User: The target is Phage P2 GpU from Lachnoanaerobaculum: MAKIGNWGPYLKFETSDKRILTFNGFKRDFGIRTTLHQTIGSKPLVELLGSNLQSITFTIKVRATRGMSPKKLEKKLVNYMSAGVIAPLVIGRRNICSKAMITNVSESFGVVLQKGELLSAQFDVTMTEYR

The starting design is an antibody Fv: VH: QVQLQQSGPRLVRPSQTLSLTCAISGDSVSSISAAWSWIRQSPSRGLEWLGRTYYYGRWFNYYAVSVKSRITVNPDTSRNQFTLQLNSVTPEDTALYYCARASRTDKLPAAFEYWGQGTLVTVSS VL: QSALTQPASVSGSPGQSITISCTGTSSDDDEMDYVSWYQQHPDKAPKVLLYDASKRASGVSSRFSGSKSGNTASLTISGLQAEDQADYHCSSIGDKGKIVFGGGTKLTVL

Here is the predicted structure of the unmutated complex.
């Protein structure tokens, strides 16, 4: 089992022989915030309103086990997002951002058993750091 | 050190709006590390969380289902405070009201480390 | 009532250990999340003792300890002292980030 990162103590990004959780598709986007000041007799002055707006997205694929299920993971992700929990995001050995918060979770249903029980699902997670 | 000082009326008539203020010192209401809540306490209901506001690029609000249609929690950055408004009150809203601060970091998630002094509000004719 | 269940009262003598339980009512939800414990003396605001089930808040005596197993959390107070006589409340985060509290437990030190 190899750890490839973590989000604080709440999510561990690791490979598993059982493939219970699969994390992939990590993507970072950067932005800046600016405003424009008009000046007399010269070009407008640009003011930086803040540093980077950082957005990180990734995908979690989950299969039901005794200790983890699509329902359990959904509850955890929604609770972290709703509570506004902030934690460091580390991928590889790199601190991607020190204060990442989940701002969006999208769920796609996977395998459904005969009685309608959800065996697998995919969660697309967006984390943001504002400054 | 963070301190929360409450103010507001102690008597409110039925059907009117209960309005309370929590002034913050030692922290900013817009701190990204904090969430600001109102909690009330009564003998019949015990402690009851009412709602929360916090800042992260914008303001987020979450309210208890029991009061969701009647509650607003408003931050005021210029005065460094936040307010509770509870509309259409009834005698069942009689309670000791607290404001509280929870850390949003991984040290104290969802735990209320700092509390105001409490305001006993009576709803009566 | 779908909130957290605590015993209404517990008692103990100075020097003893006592345990207060806090049980979630939904057994098909796996665990209570972000369990916290508060001490409240008469006419005072609650004071946080433990967070995340077992971690002590700053300045809290090591006499206070906690654990969680399944949907039940426990607060243990060792070396009971007269000043421990108070109400004790548990809380957890429920659906969609809402906070739920237990009914409270009155501790009497005999």
């Amino acid at each position: 089992m190899a750890k490839i990162g973590n989000w604080g103590p709440y999510l561990k990004f690791e490979t598993s022989d059982k493939r219970i959780l699969t994390f992939n598709g990590f993507k970072r986007d950067f932005g800046i915030r600016t405003t424009l000041h008009q000046t007399i007799g010269s070009k407008p002055l640009v003011e930086l309103l803040g540093s980077n707006l950082q957005s990180i997205t990734f995908t979690i694929k989950v299969r039901a086990t005794r200790g983890m299920s699509p329902k359990k993971l959904e509850k955890k992700l929604v609770n972290y997002m709703s509570a506004g929990v902030i934690a460091p995001l580390v991928i590889g050995r790199r601190n991607i951002c020190s204060k990442a918060m989940i701002t969006n979770v999208s769920e796609s249903f996977g395998v459904v058993l005969q009685k309608g029980e959800l065996l697998s699902a995919q969660f697309d997670v967006t984390m943001t750091e504002y400054r | 050190q963070v301190q929360l000082q409450q103010s507001g009326p102690r008597l409110v008539r039925p059907s009117q709006t209960l309005s309370l203020t929590c002034a913050i010192s030692g922290d900013s209401v817009s701190s990204i590390s904090a969430a600001w809540s109102w909690i009330r306490q009564s003998p019949s209901r015990g402690l009851e969380w009412l709602g929360r506001t916090y800042y992260y690029g914008r303001w987020f609000n979450y309210y208890a289902v029991s009061v969701k249609s009647r509650i607003t929690v408003n931050p005021d950055t210029s005065r460094n405070q936040f307010t509770l408004q509870l509309n259409s009150v009834t005698p069942e809203d009689t309670a000791l009201y607290y404001c509280a601060r929870a850390s949003r970091t991984d040290k104290l998630p969802a735990a209320f480390e700092y509390w105001g002094q409490g305001t006993l509000v009576t709803v009566s004719s | 009532q779908s909130a957290l269940t605590q015993p209404a009262s517990v008692s103990g003598s100075p020097g003893q250990s006592i345990t207060i339980s806090c049980t979630g009512t939904s057994s098909d939800d796996d665990e209570m999340d972000y369990v916290s414990w508060y001490q409240q003396h008469p006419d005072k605001a609650p004071k946080v003792l433990l967070y995340d089930a077992s971690k002590r808040a700053s300045g809290v005596s090591s006499r206070f300890s906690g654990s969680k197993s399944g949907n039940t959390a426990s607060l243990t107070i060792s070396g009971l002292q007269a000043e421990d006589q108070a109400d004790y409340h548990c809380s957890s985060i429920g659906d969609k980030g809402k906070i739920v509290f237990g009914g409270g437990t009155k501790l009497t030190v005999l």

How does it sit on the target?

Model: All structures and outcomes here are computed, with no experimental support. H: and L: mark the antibody's heavy and light chains, target residues have no prefix, and each chain is numbered sequentially.

In CDR-H2, H:Y54, H:Y56 and H:F60 gather around M101 on a target strand, while H:R52 reaches S82. H:R104 in CDR-H3 lies along the loop from G84 to I86. The light chain meets the helix bearing N79 and Y80.

User: H:R52 hydrogen-bonds to the S82 backbone. Is binding preserved, improved, or reduced following H:R52Y?

Model: Reduced, in the prediction. No reliable pose emerges, but tyrosine probably cannot reproduce arginine's bond to the backbone. The starting design remains the template, meaning the best design so far, on which each round builds.

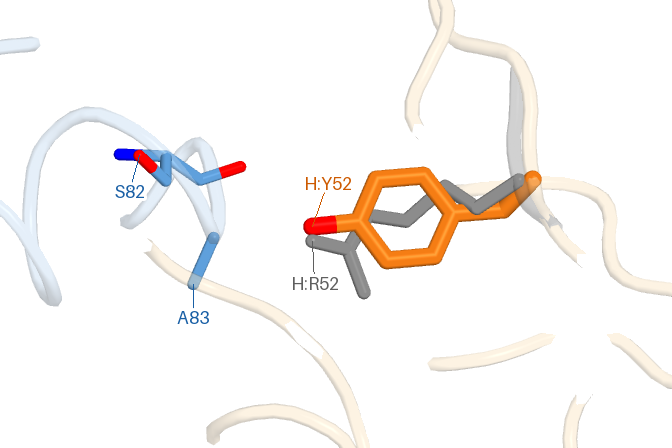
H:R52Y overlaid on the earlier pose near S82 and A83, with the old side chain gray, the new one orange and target residues blue. These views use one predicted model apiece and draw its polar contacts as dashes; a bond that most other predictions lack is treated as absent in the text.

User: H:G57 only grazes Y130. Would you expect H:G57I to help the antibody engage?

Model: No, it is expected to hinder engagement. The complex cannot be modelled with confidence. A bulky, branched side chain may crowd this spot or strain a turn that glycine permits.

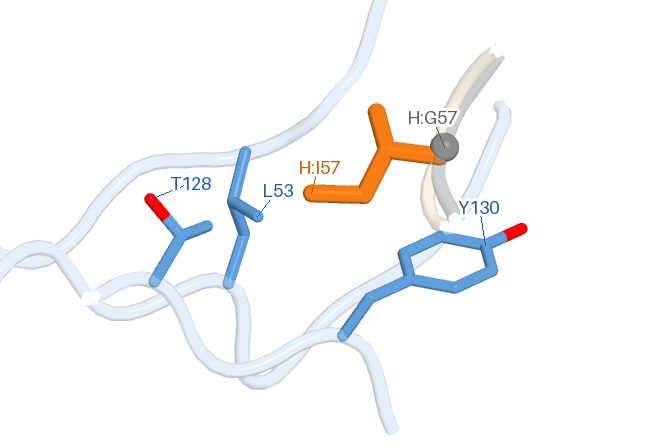
H:G57I with target residues L53, T128 and Y130.

User: True or false: H:G57L, at that same glycine beside Y130, changes binding very little.

Model: False; predicted binding deteriorates, again without a dependable pose. Leucine branches farther from the backbone than isoleucine, so the trouble seems to go beyond branching.

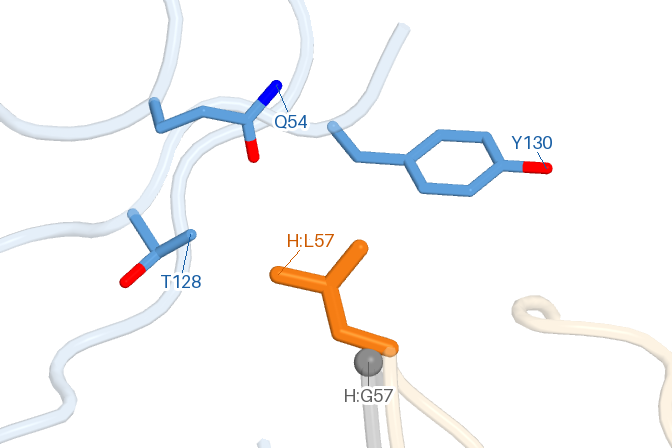
H:G57L with target residues Q54, T128 and Y130.

User: H:Y54 rests against G84 and M101. Could H:Y54F, together with H:G57S near Y130, boost binding?

Model: No, predicted binding stays level, and the template stands. H:F54 keeps both contacts and adds A83, while H:S57 brushes L53 and Y130. The mutations could each be neutral, or they could cancel.

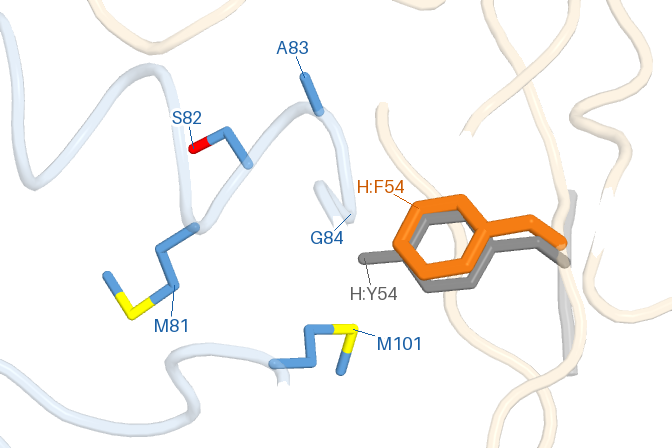
H:Y54F beside target residues M81 to G84 and M101.

User: L:E31 makes only glancing contact with K75. Does L:E31D impair binding?

Model: No; modelled binding is left intact. The shorter aspartate has no lasting target contact, suggesting that the original touch matters little. The template is unchanged.

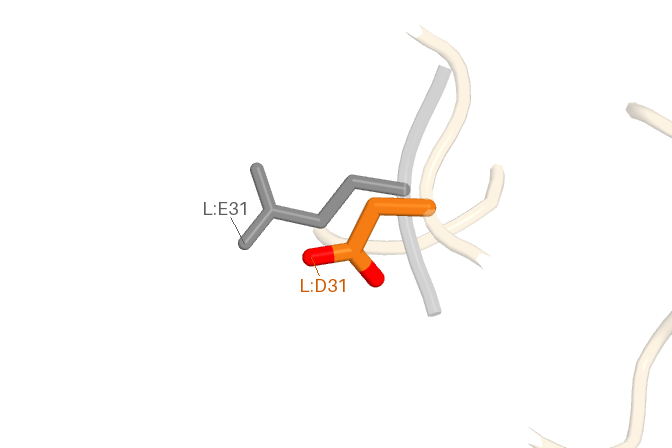
L:E31D, with no target residue close enough to draw.

User: H:Y54 contacts G84 and M101, and H:P109 skims Y10 and V85. Is binding preserved, improved, or reduced following H:Y54M plus H:P109M?

Model: Reduced, by prediction, and no trustworthy pose results. Losing the aromatic ring or proline's rigidity could be responsible, but the pair leaves the cause unresolved.

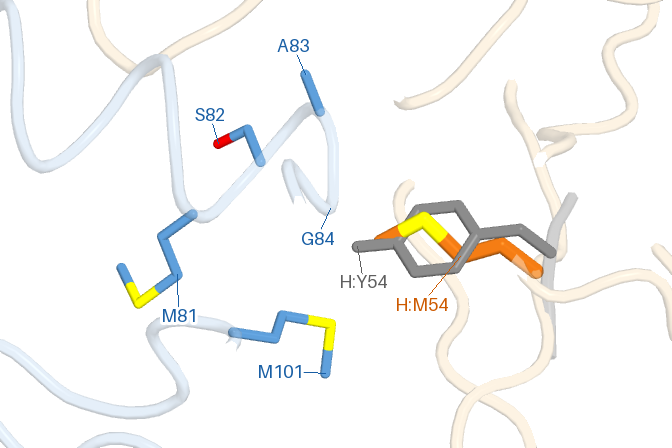
H:Y54M beside target residues M81 to G84 and M101.

User: Would you expect H:Y54F alone, at that G84 and M101 contact, to help engagement?

Model: Yes, it is predicted to help, and it enters the template. The ring touches A83, G84 and M101, and probably benefits from having no hydroxyl to bury. This suggests that H:G57S offsets the gain in the paired round.

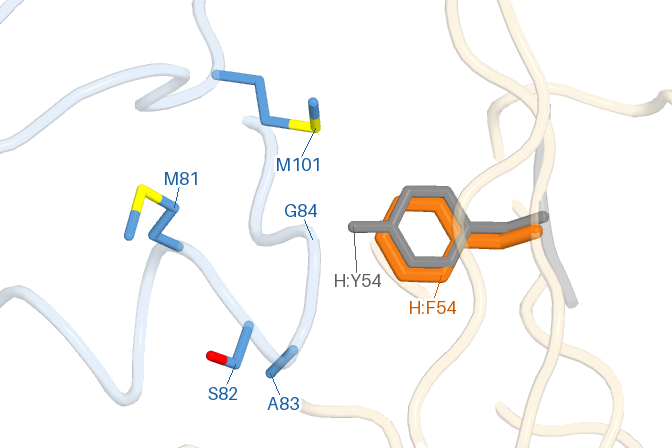
H:Y54F alone, with target residues M81 to G84 and M101.

User: H:Y56 lies against I86, M101, T128, E129 and Y130, and hydrogen-bonds to the K99 and Y130 backbones. L:I93 touches N79. True or false: H:Y56F with L:I93L changes binding very little.

Model: False; computed binding improves, and both mutations carry forward. H:F56 keeps the packing without those hydrogen bonds, and L:L93 reaches A83 as well as N79. Ring packing may matter more here than polar bonds, though this round cannot apportion the credit.

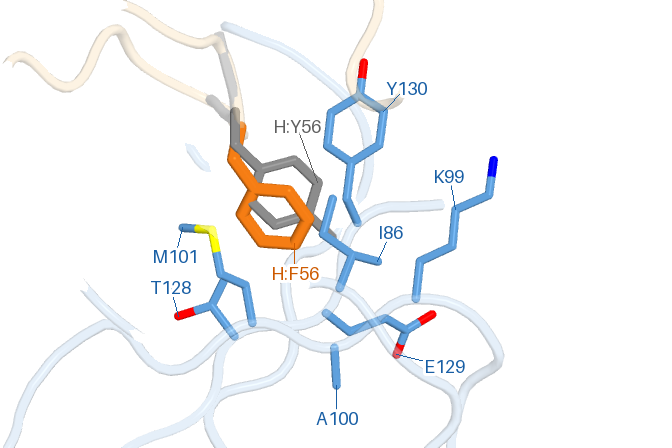
H:Y56F among target residues I86, K99 to M101 and T128 to Y130.

User: H:F56 now covers that patch from I86 across to Y130. Could H:F56V boost binding?

Model: No, predicted binding falls sharply. Valine retains M101 and Y130, with a backbone hydrogen bond to the latter, but loses I86, T128 and E129. H:I32 also leaves K99, and H:Y55 leaves Y130. Valine seems too small to span this surface.

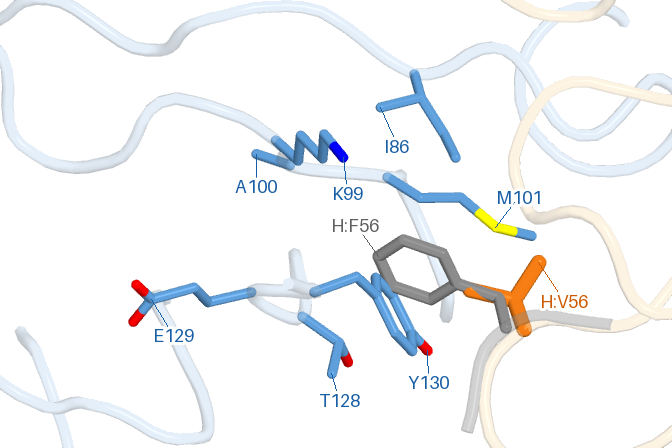
H:F56V among target residues I86, K99 to M101 and T128 to Y130.

User: H:A110 makes no consistent contact with the target. Does H:A110F impair binding?

Model: No, it improves predicted binding and joins the template. The ring settles against Y80, A83 and V85, apparently filling a hydrophobic space beyond alanine's reach. Elsewhere, H:R52 gains contact with A83 as H:P109 loses it, and L:D95 forms a salt bridge with K75.

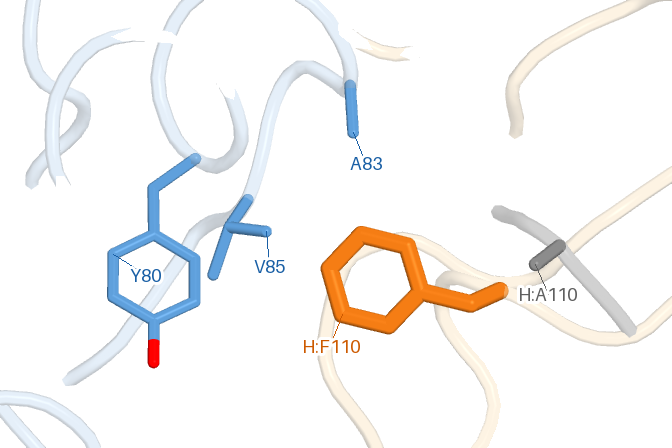
H:A110F with target residues Y80, A83 and V85.

User: L:G94 hydrogen-bonds to N79 through its backbone. Is binding preserved, improved, or reduced following L:G94S?

Model: Preserved, as modelled, so the template keeps glycine. The bond survives, presumably because it needs no particular side chain. L:Y34 picks up Y10, while L:D95 trades its K75 salt bridge for simple packing.

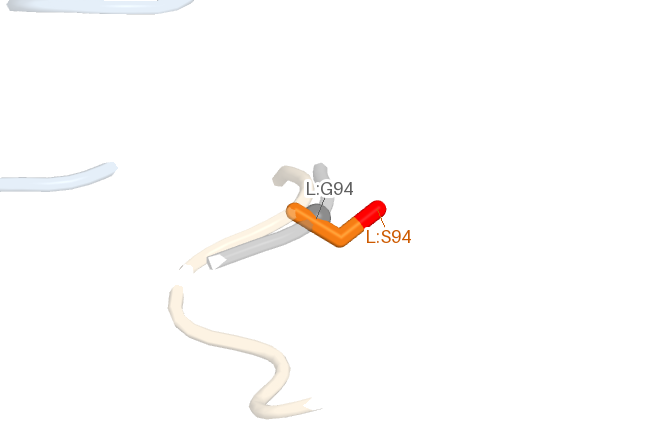
L:G94S, with no target residue near enough to show.

User: H:R104 lies against G84 and I86, hydrogen-bonds to the G84 backbone, and pairs backbone to backbone with I86. Would you expect H:R104E to help engagement?

Model: No, it is predicted to hinder engagement severely. Glutamate manages only a faint touch on I86, while H:F110 loses Y80 and L:K96 loses V78. Shorter and negatively charged, it cannot donate a hydrogen bond to a backbone carbonyl, which plausibly loosens the hold on this loop.

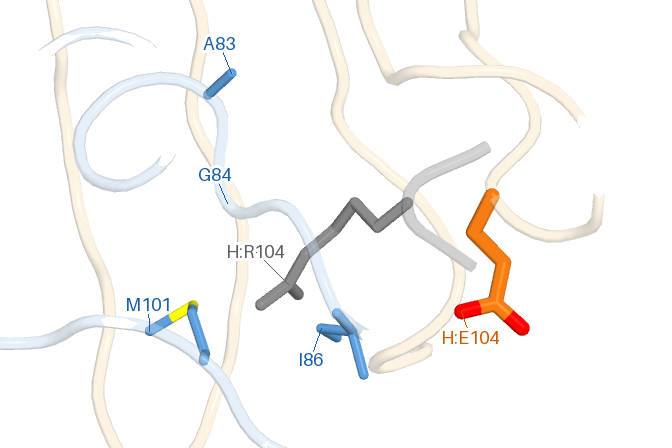
H:R104E with target residues A83, G84, I86 and M101.

User: L:D95 has that salt bridge to K75. True or false: compared with the template, L:D95Y changes binding very little.

Model: True, according to the prediction. Tyrosine leans against K75 instead, so packing may compensate for the lost charge pair. The template keeps aspartate.

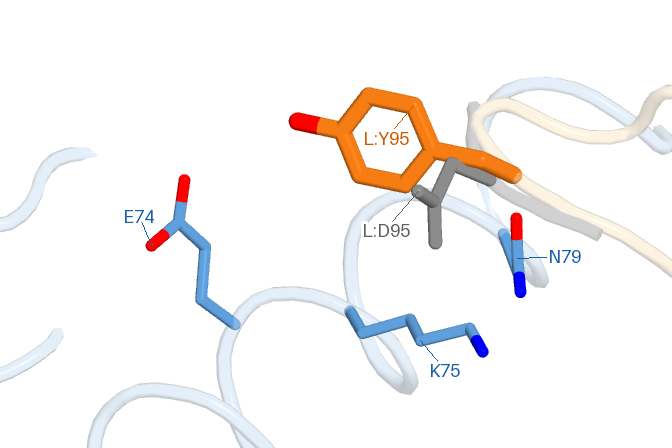
L:D95Y with target residues E74, K75 and N79.

User: In the current template, L:L93 touches N79. Could reverting it with L:L93I boost binding?

Model: No, binding is expected to stay level, and leucine remains. Both isomers contact N79. That points to H:Y56F as the source of the earlier paired gain, although the template has since changed.

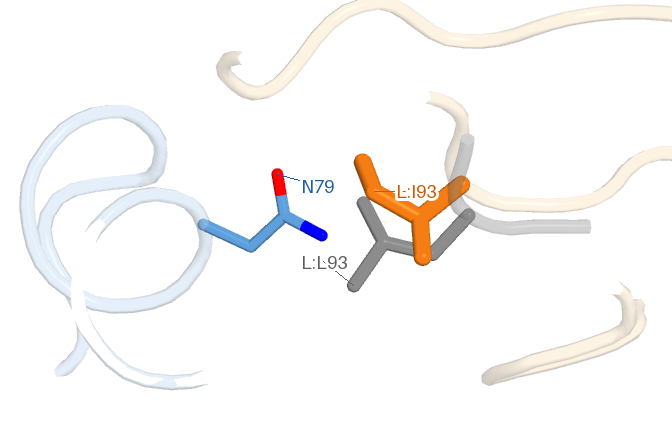
L:L93I beside target residue N79.

User: H:F110 sits against Y80, A83 and V85, and L:D33 just reaches K75. Does H:F110Y with L:D33G impair binding?

Model: Yes, computed binding is impaired. H:Y110 hydrogen-bonds to the N79 backbone and keeps A83, but gives up Y80 and V85. L:G33 has no stable contact. H:L108 gains Y10 and H:P109 gains A83, while H:R104 loses its packing against G84. The hydroxyl may pull the ring from its hydrophobic seat, but L:D33G could also contribute.

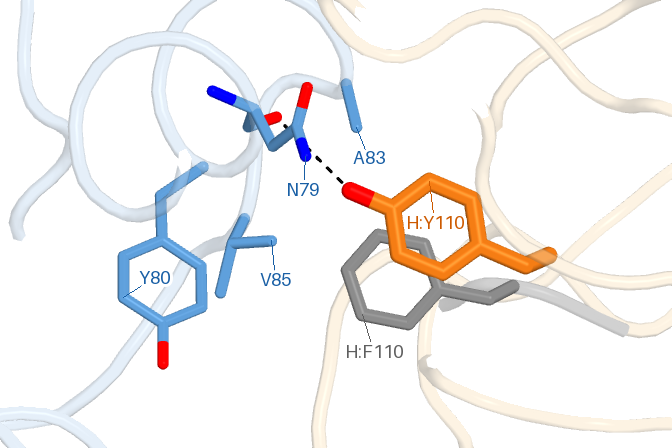
H:F110Y with target residues N79, Y80, A83 and V85.

User: H:F54 contacts A83, G84 and M101. Is binding preserved, improved, or reduced following the reversion H:F54Y?

Model: Reduced, the prediction says. Tyrosine keeps those contacts and adds hydrogen bonds to the M81 and S82 backbones, while L:K96 loses V78. The contacts alone do not explain the drop; perhaps the new bonds fail to repay the cost of stripping water from the hydroxyl.

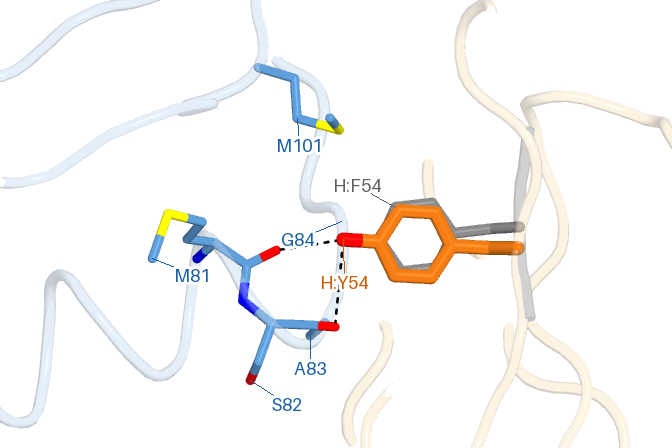
H:F54Y beside target residues M81 to G84 and M101.

User: Which design ranks best overall?

Model: The one carrying H:Y54F, H:Y56F, H:A110F and L:I93L: VH: QVQLQQSGPRLVRPSQTLSLTCAISGDSVSSISAAWSWIRQSPSRGLEWLGRTFYFGRWFNYYAVSVKSRITVNPDTSRNQFTLQLNSVTPEDTALYYCARASRTDKLPFAFEYWGQGTLVTVSS VL: QSALTQPASVSGSPGQSITISCTGTSSDDDEMDYVSWYQQHPDKAPKVLLYDASKRASGVSSRFSGSKSGNTASLTISGLQAEDQADYHCSSLGDKGKIVFGGGTKLTVL

Its predicted binding is far better than the starting design's, and its interface is modelled with moderate confidence.

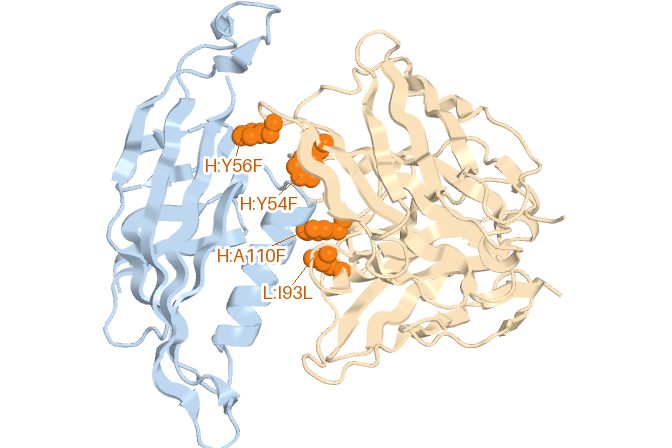
The final complex, with the target pale blue, the antibody pale orange and side chains that differ from the start as orange spheres.

User: What does this target want from a binder?

Model: The predictions favor phenylalanine at three heavy-chain sites: H:F54 against A83, G84 and M101; H:F56 across I86, M101 and T128 to Y130; and H:F110 against Y80, A83 and V85. They also favor arginines that bond to the target backbone, H:R52 at S82 and especially H:R104 at G84, along with glycine at H:57.

The light chain's contacts with N79 and K75 look more forgiving, accepting leucine or isoleucine at L:93, glycine or serine at L:94, and aspartate or tyrosine at L:95.

The predictions weigh most heavily against shrinking H:F56 to valine or reversing the charge of H:R104. They also discourage bulk at H:57 and tyrosine at H:52, H:54 and possibly H:110. On this surface, a well-fitted nonpolar ring seems worth more than an extra hydrogen bond from a hydroxyl.